Editing a minibinder against the arginine repressor

The target is the arginine repressor: MLGKEIGKDQRQKRIQDIILRESVSTQAELVKLLAKEGVQVTQATVSRDINELRLVRVPIGKGRHRYALAQYGGDSDIEEQLARLFQSFVQDVDRGENILVIRTADGHASGVALLLDRWKRDDIVGTLAGEDTIMVVARSTHDGESLMEEFNALMLG

The starting binder: SIEEYIKNIAVLIEEYEKLKEIAKAESKEEMLALLVEFLEEDPQDIAESAKKIEKLGKKGFVQFKLNQLKNMVKMNLEEIKDELAAQ

Predicted starting complex, target first:
Amino acid sequence: MLGKEIGKDQRQKRIQDIILRESVSTQAELVKLLAKEGVQVTQATVSRDINELRLVRVPIGKGRHRYALAQYGGDSDIEEQLARLFQSFVQDVDRGENILVIRTADGHASGVALLLDRWKRDDIVGTLAGEDTIMVVARSTHDGESLMEEFNALMLG
Amino acid sequence: SIEEYIKNIAVLIEEYEKLKEIAKAESKEEMLALLVEFLEEDPQDIAESAKKIEKLGKKGFVQFKLNQLKNMVKMNLEEIKDELAAQ
């Protein structure tokens, strides 16, 4: 028994926590670090998690790279990165006037919100993220309606 | 090691072969049943796949899974390049 079985959302949250606190250069290292926390997974599972989380590899010198959150990706890729995160983790989007509420898989709200902030939209005043919910404050009700259409388009790809 | 990366890529190639069979499904229900049979046991993954098949359709879902596999192979190749450069 791999200790207490955790769900995909909690496993992926642990992966995000690990890469934020440690320099992780390989999937094998990530498997080992998860094992230290009682999470036994194959490298294939970790590879899928890396793709779903949209982790990127950033240089750390001497031809080496580490895994990092997508916020280190180029600005020209931001909408593609958002689409992948929305399709992978966003479960629902709803709107009240100029406030949009995005529901995510548990533990994924902060990653999505960070990428929304990097989008640097003038029609977004700000975001607030919990564990599974993002509140997006649009500048106006009209902007909220337009953003709702854009968020739905991101979910559909 | 490079041998470990080759083993990991071989697993992904096996998943691709299974995806080709899943792509032959005549209905969304058959596609989900084949997916459960060949690739997924986790209830959360099964539920997410069922939602994506509804959202994207059969062809769209297969393309989504294929892109996922391609990205996973790419990540393994990038790690191989780092290991070779360090030698």

All structures and binding outcomes here come from computation, and none has been measured.

Step 1. The binder takes glutamate in place of Gln44, tyrosine in place of Lys55 and glycine in place of Asp82. The predicted effect is strongly negative, so the starting design remains the incumbent, the best design so far. Gln44 hydrogen-bonds to the target's Asp9 and Lys8 backbone, Lys55 rests on target Met155, and Asp82 forms a salt bridge with target Arg57 and a hydrogen bond with target His65. The variant has no reliable pose. Glutamate could repel Asp9, and glycine gives up the salt bridge, but the blame cannot be assigned to any one edit.

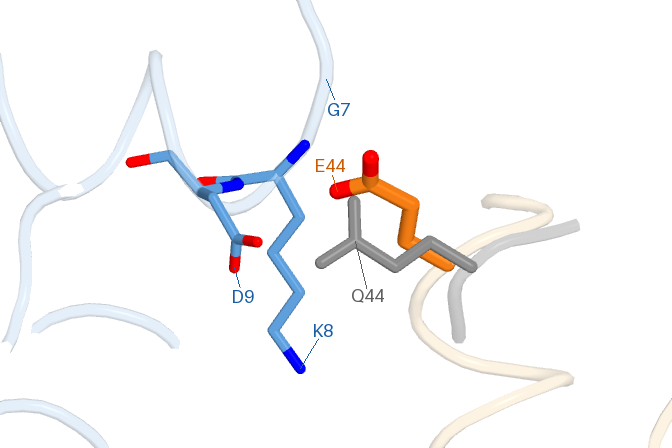
Glutamate in place of Gln44, laid onto the earlier pose by target Lys8 and Asp9, with the old side chain gray, the new one orange and target residues blue. In every panel, a dashed line is a polar contact in that particular model; the text goes by what most predictions agree on, which may be fewer bonds.

Step 2. Glutamine in place of the binder's Met75 has a large negative predicted effect. The methionine, on the fourth helix, lies against the target's Ile50 and Arg57, and with glutamine the model cannot settle on a pose. The side chains are similar in length, so the likely problem is polarity: an amide is a poor partner for the hydrocarbon surface of an isoleucine.

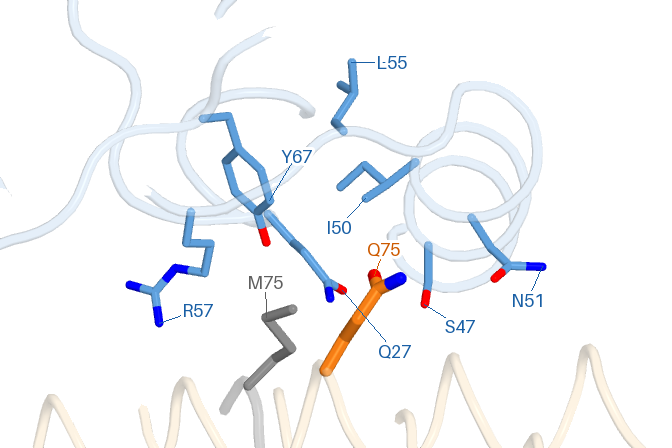
Glutamine in place of Met75, with target residues including Ile50 and Arg57.

Step 3. With arginine in place of the binder's Lys55, the predicted effect is neutral and the incumbent stays. Arginine leans on the target's Met155 as lysine does. Both offer a flexible aliphatic stem with a positive tip, and this contact apparently accepts either.

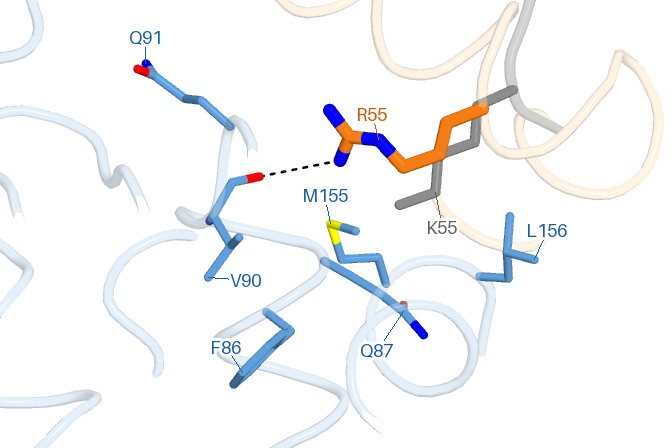
Arginine in place of Lys55, with target residues including Gln87, Met155 and Leu156.

Step 4. Tryptophan in place of the same Lys55 is negative in its predicted effect. The contact with target Met155 might seem to invite a hydrophobic ring, yet no dependable pose emerges. Since arginine is tolerated, the position may need flexibility or positive charge, both of which tryptophan lacks.

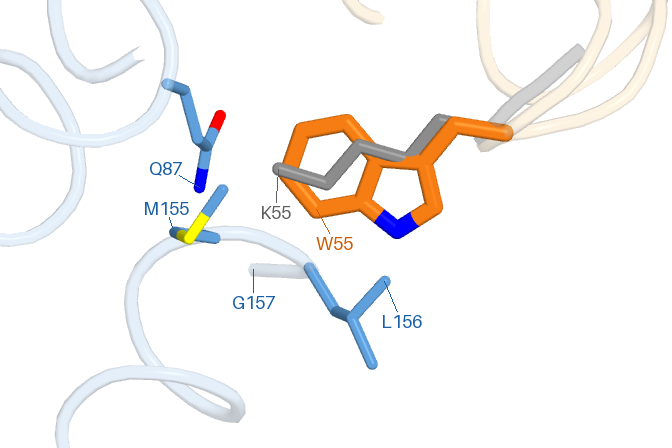
Tryptophan in place of Lys55, laid onto the earlier pose near target Gln87, Met155 and Leu156.

Step 5. Valine in place of the binder's Met72 makes no appreciable predicted difference and is not kept. Methionine covers the target's Ser47 and Arg48, whereas the shorter valine covers Ser47 and Asn51. The binder's Gln68 also comes away from Arg48. Either nonpolar side chain seems able to serve against this target helix, without Arg48 packing being essential.

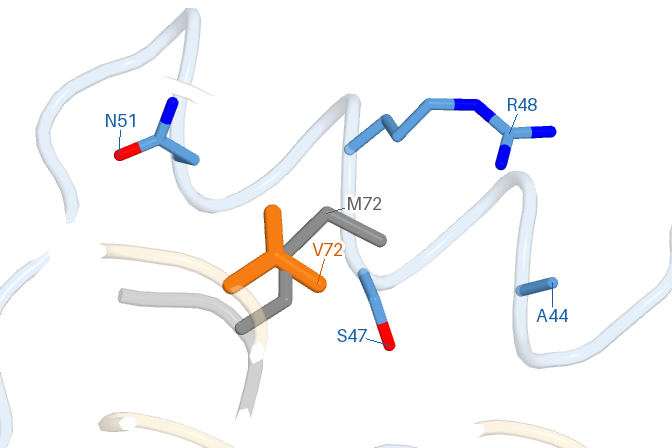
Valine in place of Met72, beside target Ser47, Arg48 and Asn51.

Step 6. The binder receives alanine in place of Glu4, alanine in place of Leu19 and glutamate in place of Asp45. The predicted effect is strongly positive, and this variant becomes the incumbent. Positions 4 and 19, on the first helix, make no lasting target contact before or after. Glu45 keeps the aspartate's salt bridge with target Lys8, though it also comes near the like-charged target Glu52. Elsewhere, the binder's Asn8 gains hydrogen bonds to the target's Ser47 and Ala44 backbone, and its Val11 settles onto Ala44, while its Gln68 leaves target Arg48. Better seating of the first helix may account for the gain, but no edit can be credited separately.

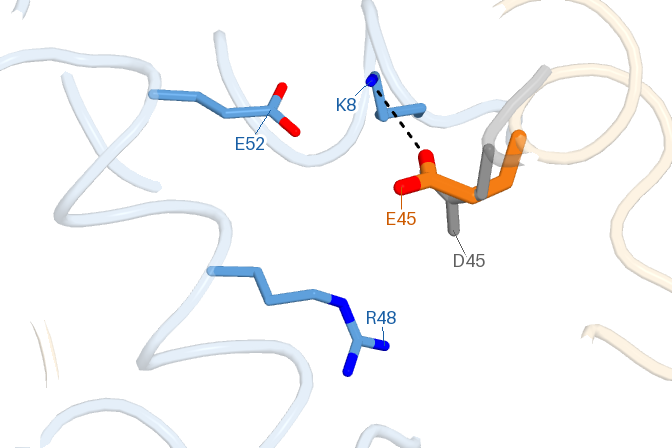
Glutamate in place of Asp45, with target Lys8, Arg48 and Glu52.

Step 7. Glutamate in place of the binder's Lys65 gives a positive predicted effect and is carried forward. The lysine has no steady partner in the incumbent, and in the starting design it sits near the target's Arg48, one positive charge beside another. Glutamate forms a salt bridge with that arginine. The simplest reading is that an unhelpful charge has become a complementary one.

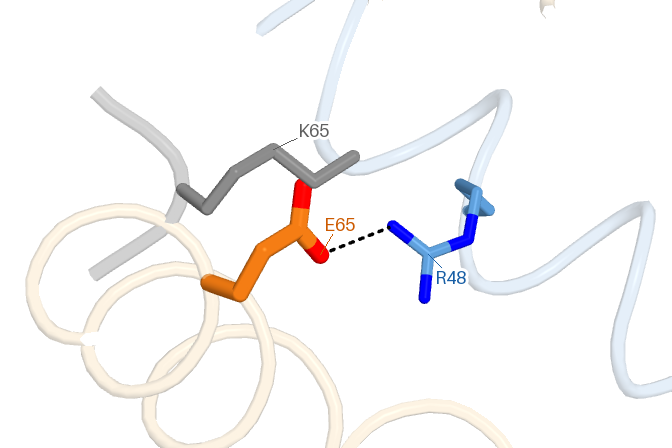
Glutamate in place of Lys65, with target Arg48.

Step 8. For tyrosine in place of the binder's Phe64, the predicted effect is negligible, and the incumbent holds. Phenylalanine makes no persistent target contact, while tyrosine lies against target Gln87 and hydrogen-bonds to its backbone. An added hydrogen bond need not be a net gain, perhaps because both partners must give up water to form it.

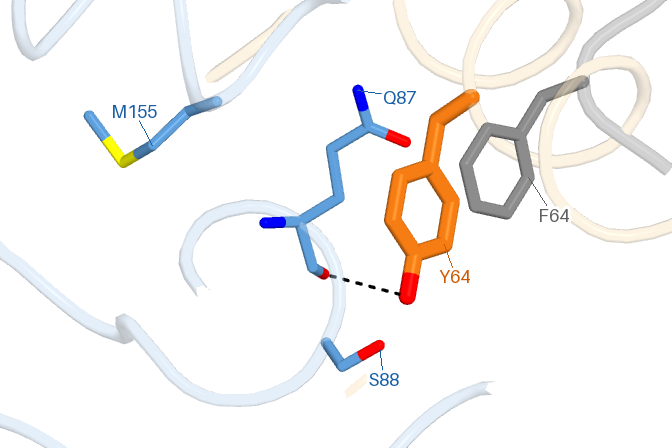
Tyrosine in place of Phe64, near target Gln87, Ser88 and Met155.

Step 9. The binder takes glutamate in place of Lys51, serine in place of Asn71 and aspartate in place of Glu78. Together they are neutral in predicted effect, and none is retained. Position 51 stays clear of the target with either charge. Serine preserves the asparagine's hydrogen bond to target Asn51. Asp78 still lies against target Arg57, although the backbone hydrogen bond from position 78 is gone. Shorter polar side chains appear adequate at 71 and 78, at least in this combination.

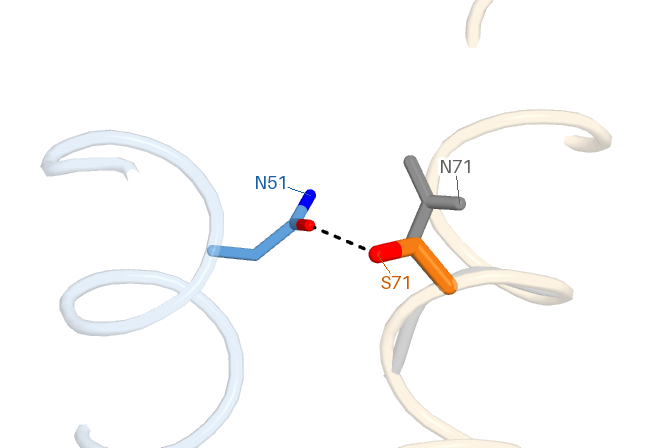
Serine in place of Asn71 beside target Asn51, with the old binder laid onto the new pose.

Step 10. Tyrosine in place of Asn8, glutamine in place of Asn71 and serine in place of Asn76 enter the binder together. The predicted effect is negative, and the variant is dropped. Like the asparagine, Tyr8 contacts the target's Gln43, Ala44 and Ser47, and it adds a hydrogen bond to target Gln27, as does Ser76, where Asn76 made only glancing contacts. Gln71, however, loses the hydrogen bond to target Asn51. The binder's Val11 also leaves target Ala44, and its Leu12 leaves target Ser47. The bulky ring may be propping the first helix away, though the loss at 71 could matter too.

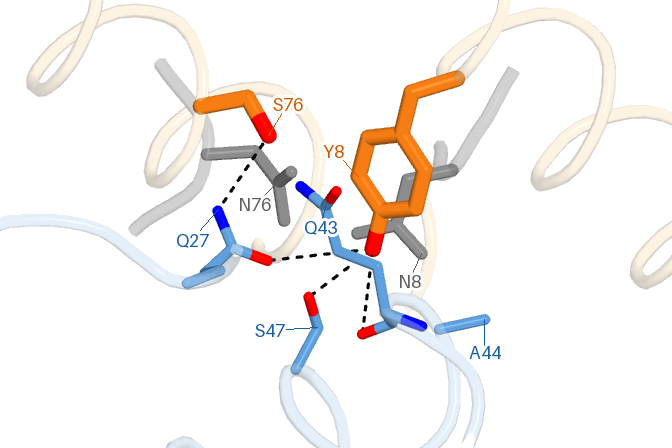
Tyrosine in place of Asn8 and serine in place of Asn76, with target Gln27, Gln43, Ala44 and Ser47.

Step 11. Asparagine in place of the binder's Tyr5 has a positive predicted effect, making this the new incumbent. The tyrosine only brushes the target's Thr26 and Gln43, and asparagine only brushes Gln43. Target Gln27 gains a hydrogen bond from the binder's Asn8 and loses one from its Glu79. Removing the ring may let the first helix sit more comfortably, but these small changes do not clearly explain the improvement.

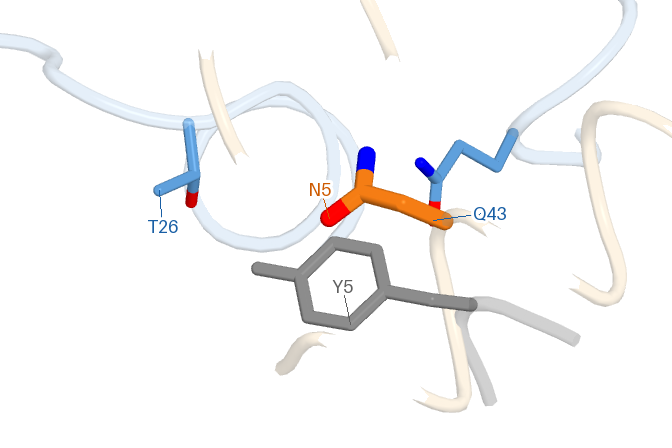
Asparagine in place of Tyr5, near target Thr26 and Gln43.

Step 12. With lysine in place of Gln44, aspartate in place of Glu48 and arginine in place of Gln68 in the binder, the predicted effect is sharply negative. The pose shifts. Position 44 gives up the target's Lys8 and Asp9, and position 48 trades its salt bridge with Lys8 for contact with target Gln91. Arg68, like the glutamine before it, only grazes the target. The binder gains contacts around target Gln87, Val93 and Leu156, but its Leu12 loses target Ala44 and Ser47. New positive charges near the target's Lys8 and Arg48, along with a shortened acid, could all favor the move, and their shares cannot be separated.

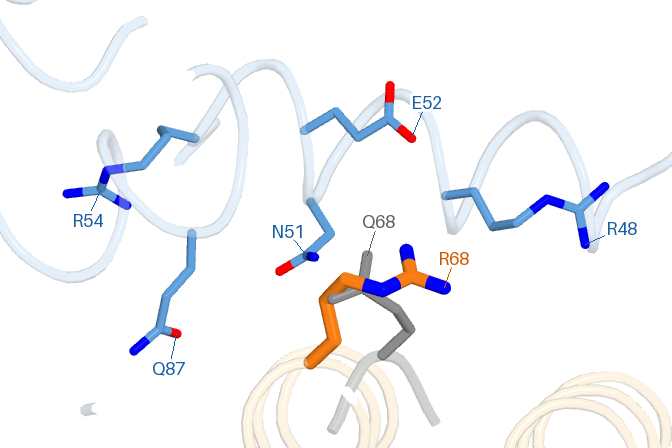
Arginine in place of Gln68, with target residues including Arg48, Asn51, Glu52 and Gln87.

Step 13. A large negative predicted effect follows from leucine in place of the binder's Asp82. Leucine still lies against the target's Arg57 and His65, but cannot make the aspartate's salt bridge or hydrogen bond. Farther off, the binder's Leu12 loses its hold on target Ala44 and Ser47. The carboxylate probably anchors this end of the fourth helix in a way that packing cannot, which also makes the glycine of step 1 a suspect.

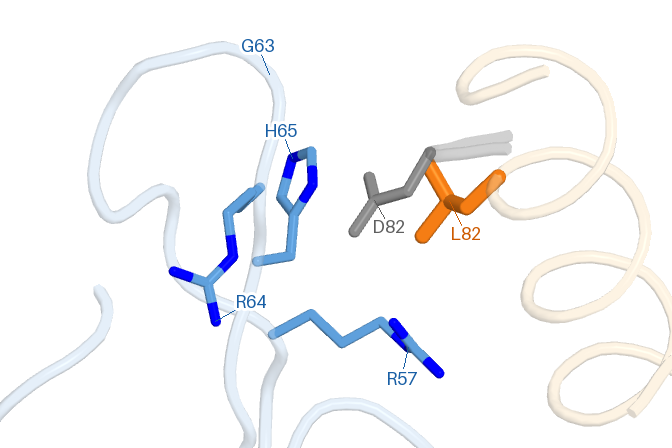
Leucine in place of Asp82, with target residues including Arg57 and His65.

Step 14. Aspartate in place of the binder's Phe64 leaves the prediction essentially unchanged and is not adopted. Neither residue holds a steady contact with the target. With phenylalanine, tyrosine and aspartate all faring alike, this position seems to contribute little to the modelled interface.

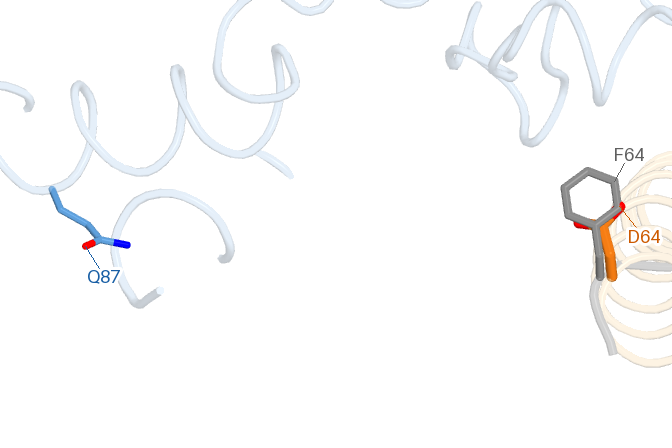
Aspartate in place of Phe64, near target Gln87.

Step 15. The predicted effect of aspartate in place of the binder's Gln68 is neutral, so the incumbent stands. Glutamine only just reaches the target's Asn51, and aspartate makes a hydrogen bond to it. That residue already has a partner in the binder's Asn71, which may be why the new bond adds so little.

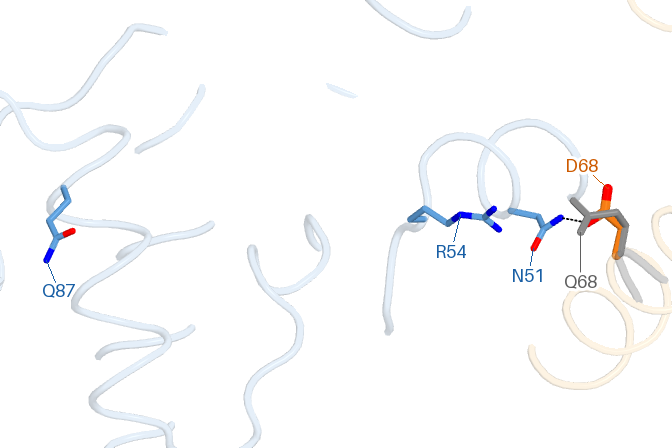
Aspartate in place of Gln68, with target Asn51, Arg54 and Gln87.

Step 16. Alanine in place of the binder's Leu12 proves strongly negative in predicted effect. Leucine fits against the target's Ala44 and Ser47, which the methyl group no longer steadily reaches. The binder's Asn8 also loses its hydrogen bond to the Ala44 backbone, and its Gln44 loses the one to target Asp9. New polar contacts with the target's Arg48 and Gln27 do not compensate. Small target side chains leave room here, and the binder apparently has to supply the bulk that fills it.

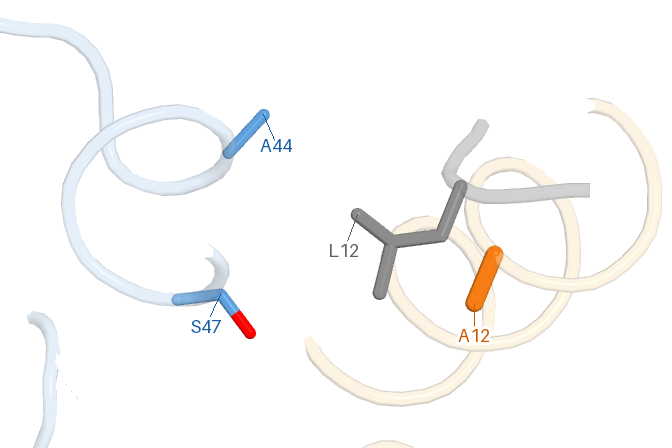
Alanine in place of Leu12, opposite target Ala44 and Ser47.

Step 17. The binder takes threonine in place of Asn5, leucine in place of Gln68 and asparagine in place of Lys74. The predicted effect is negative by a wide margin. Position 5 loses its light touch on target Gln43, Leu68 rests against target Asn51, and position 74 stays out of contact. These changes explain little. Leucine may suit its polar surroundings poorly, and threonine and asparagine may weaken the binder's helices, but no edit is isolated.

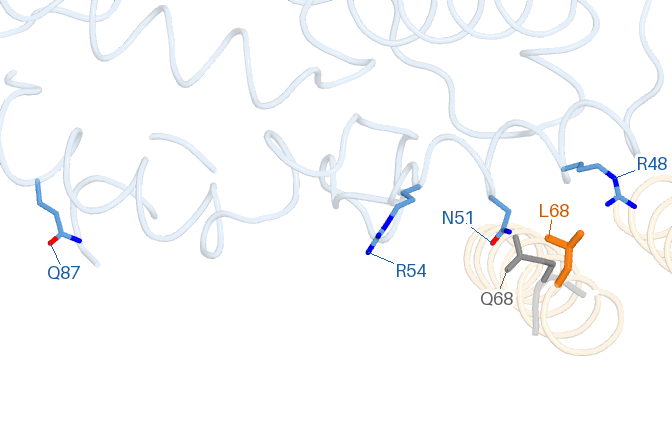
Leucine in place of Gln68, with target Arg48, Asn51, Arg54 and Gln87.

Step 18. Methionine in place of the binder's Glu79 has a strongly negative predicted effect. The glutamate lies along the target's Thr26 and Gln27 and hydrogen-bonds to the Gln27 backbone and to target Tyr67. With methionine, no trustworthy pose is found. It has comparable reach but no carboxylate, which suggests that those hydrogen bonds help locate the binder.

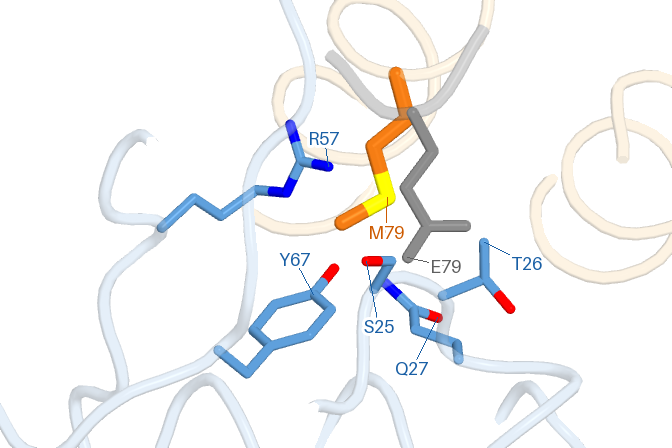
Methionine in place of Glu79, laid onto the earlier pose near target Thr26, Gln27 and Tyr67.

The best design overall is the incumbent from step 11, carrying Ala4, Asn5, Ala19, Glu45 and Glu65. It is predicted to be far better than the start, and its interface is modelled with confidence.

The final binder: SIEANIKNIAVLIEEYEKAKEIAKAESKEEMLALLVEFLEEDPQEIAESAKKIEKLGKKGFVQFELNQLKNMVKMNLEEIKDELAAQ

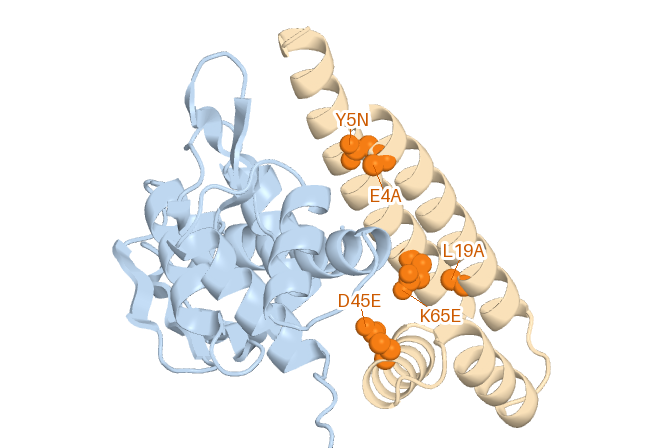
The final complex, with the target pale blue, the binder pale orange and the side chains that differ from the start as orange spheres.

The predictions favor a binder that lays nonpolar side chains on the target helix running from Gln43 to Glu52 and surrounds them with well-matched polar groups. The binder's Leu12 needs its bulk against target Ala44 and Ser47, with Val11 alongside. Met75 supplies a nonpolar partner for target Ile50, and position 72 accepts methionine or valine. Acids carry much of the rest: the binder's Asp82 with target Arg57 and His65, Glu79 with target Tyr67 and the Gln27 backbone, and Glu65 with target Arg48. The binder's Gln44, Glu45 and Glu48 gather around target Lys8, though they are changed only in combinations. Compact hydrogen-bonding residues appear to suit binder positions 8 and 71, and asparagine is preferred to tyrosine at 5.

The predictions argue against shrinking Leu12, making Met75 polar, exchanging the acids at 79 and 82 for hydrophobic residues, placing tryptophan at 55, or facing the target's Arg48 with lysine at 65. Extra hydrogen bonds from binder positions 64 and 68 bring no predicted benefit.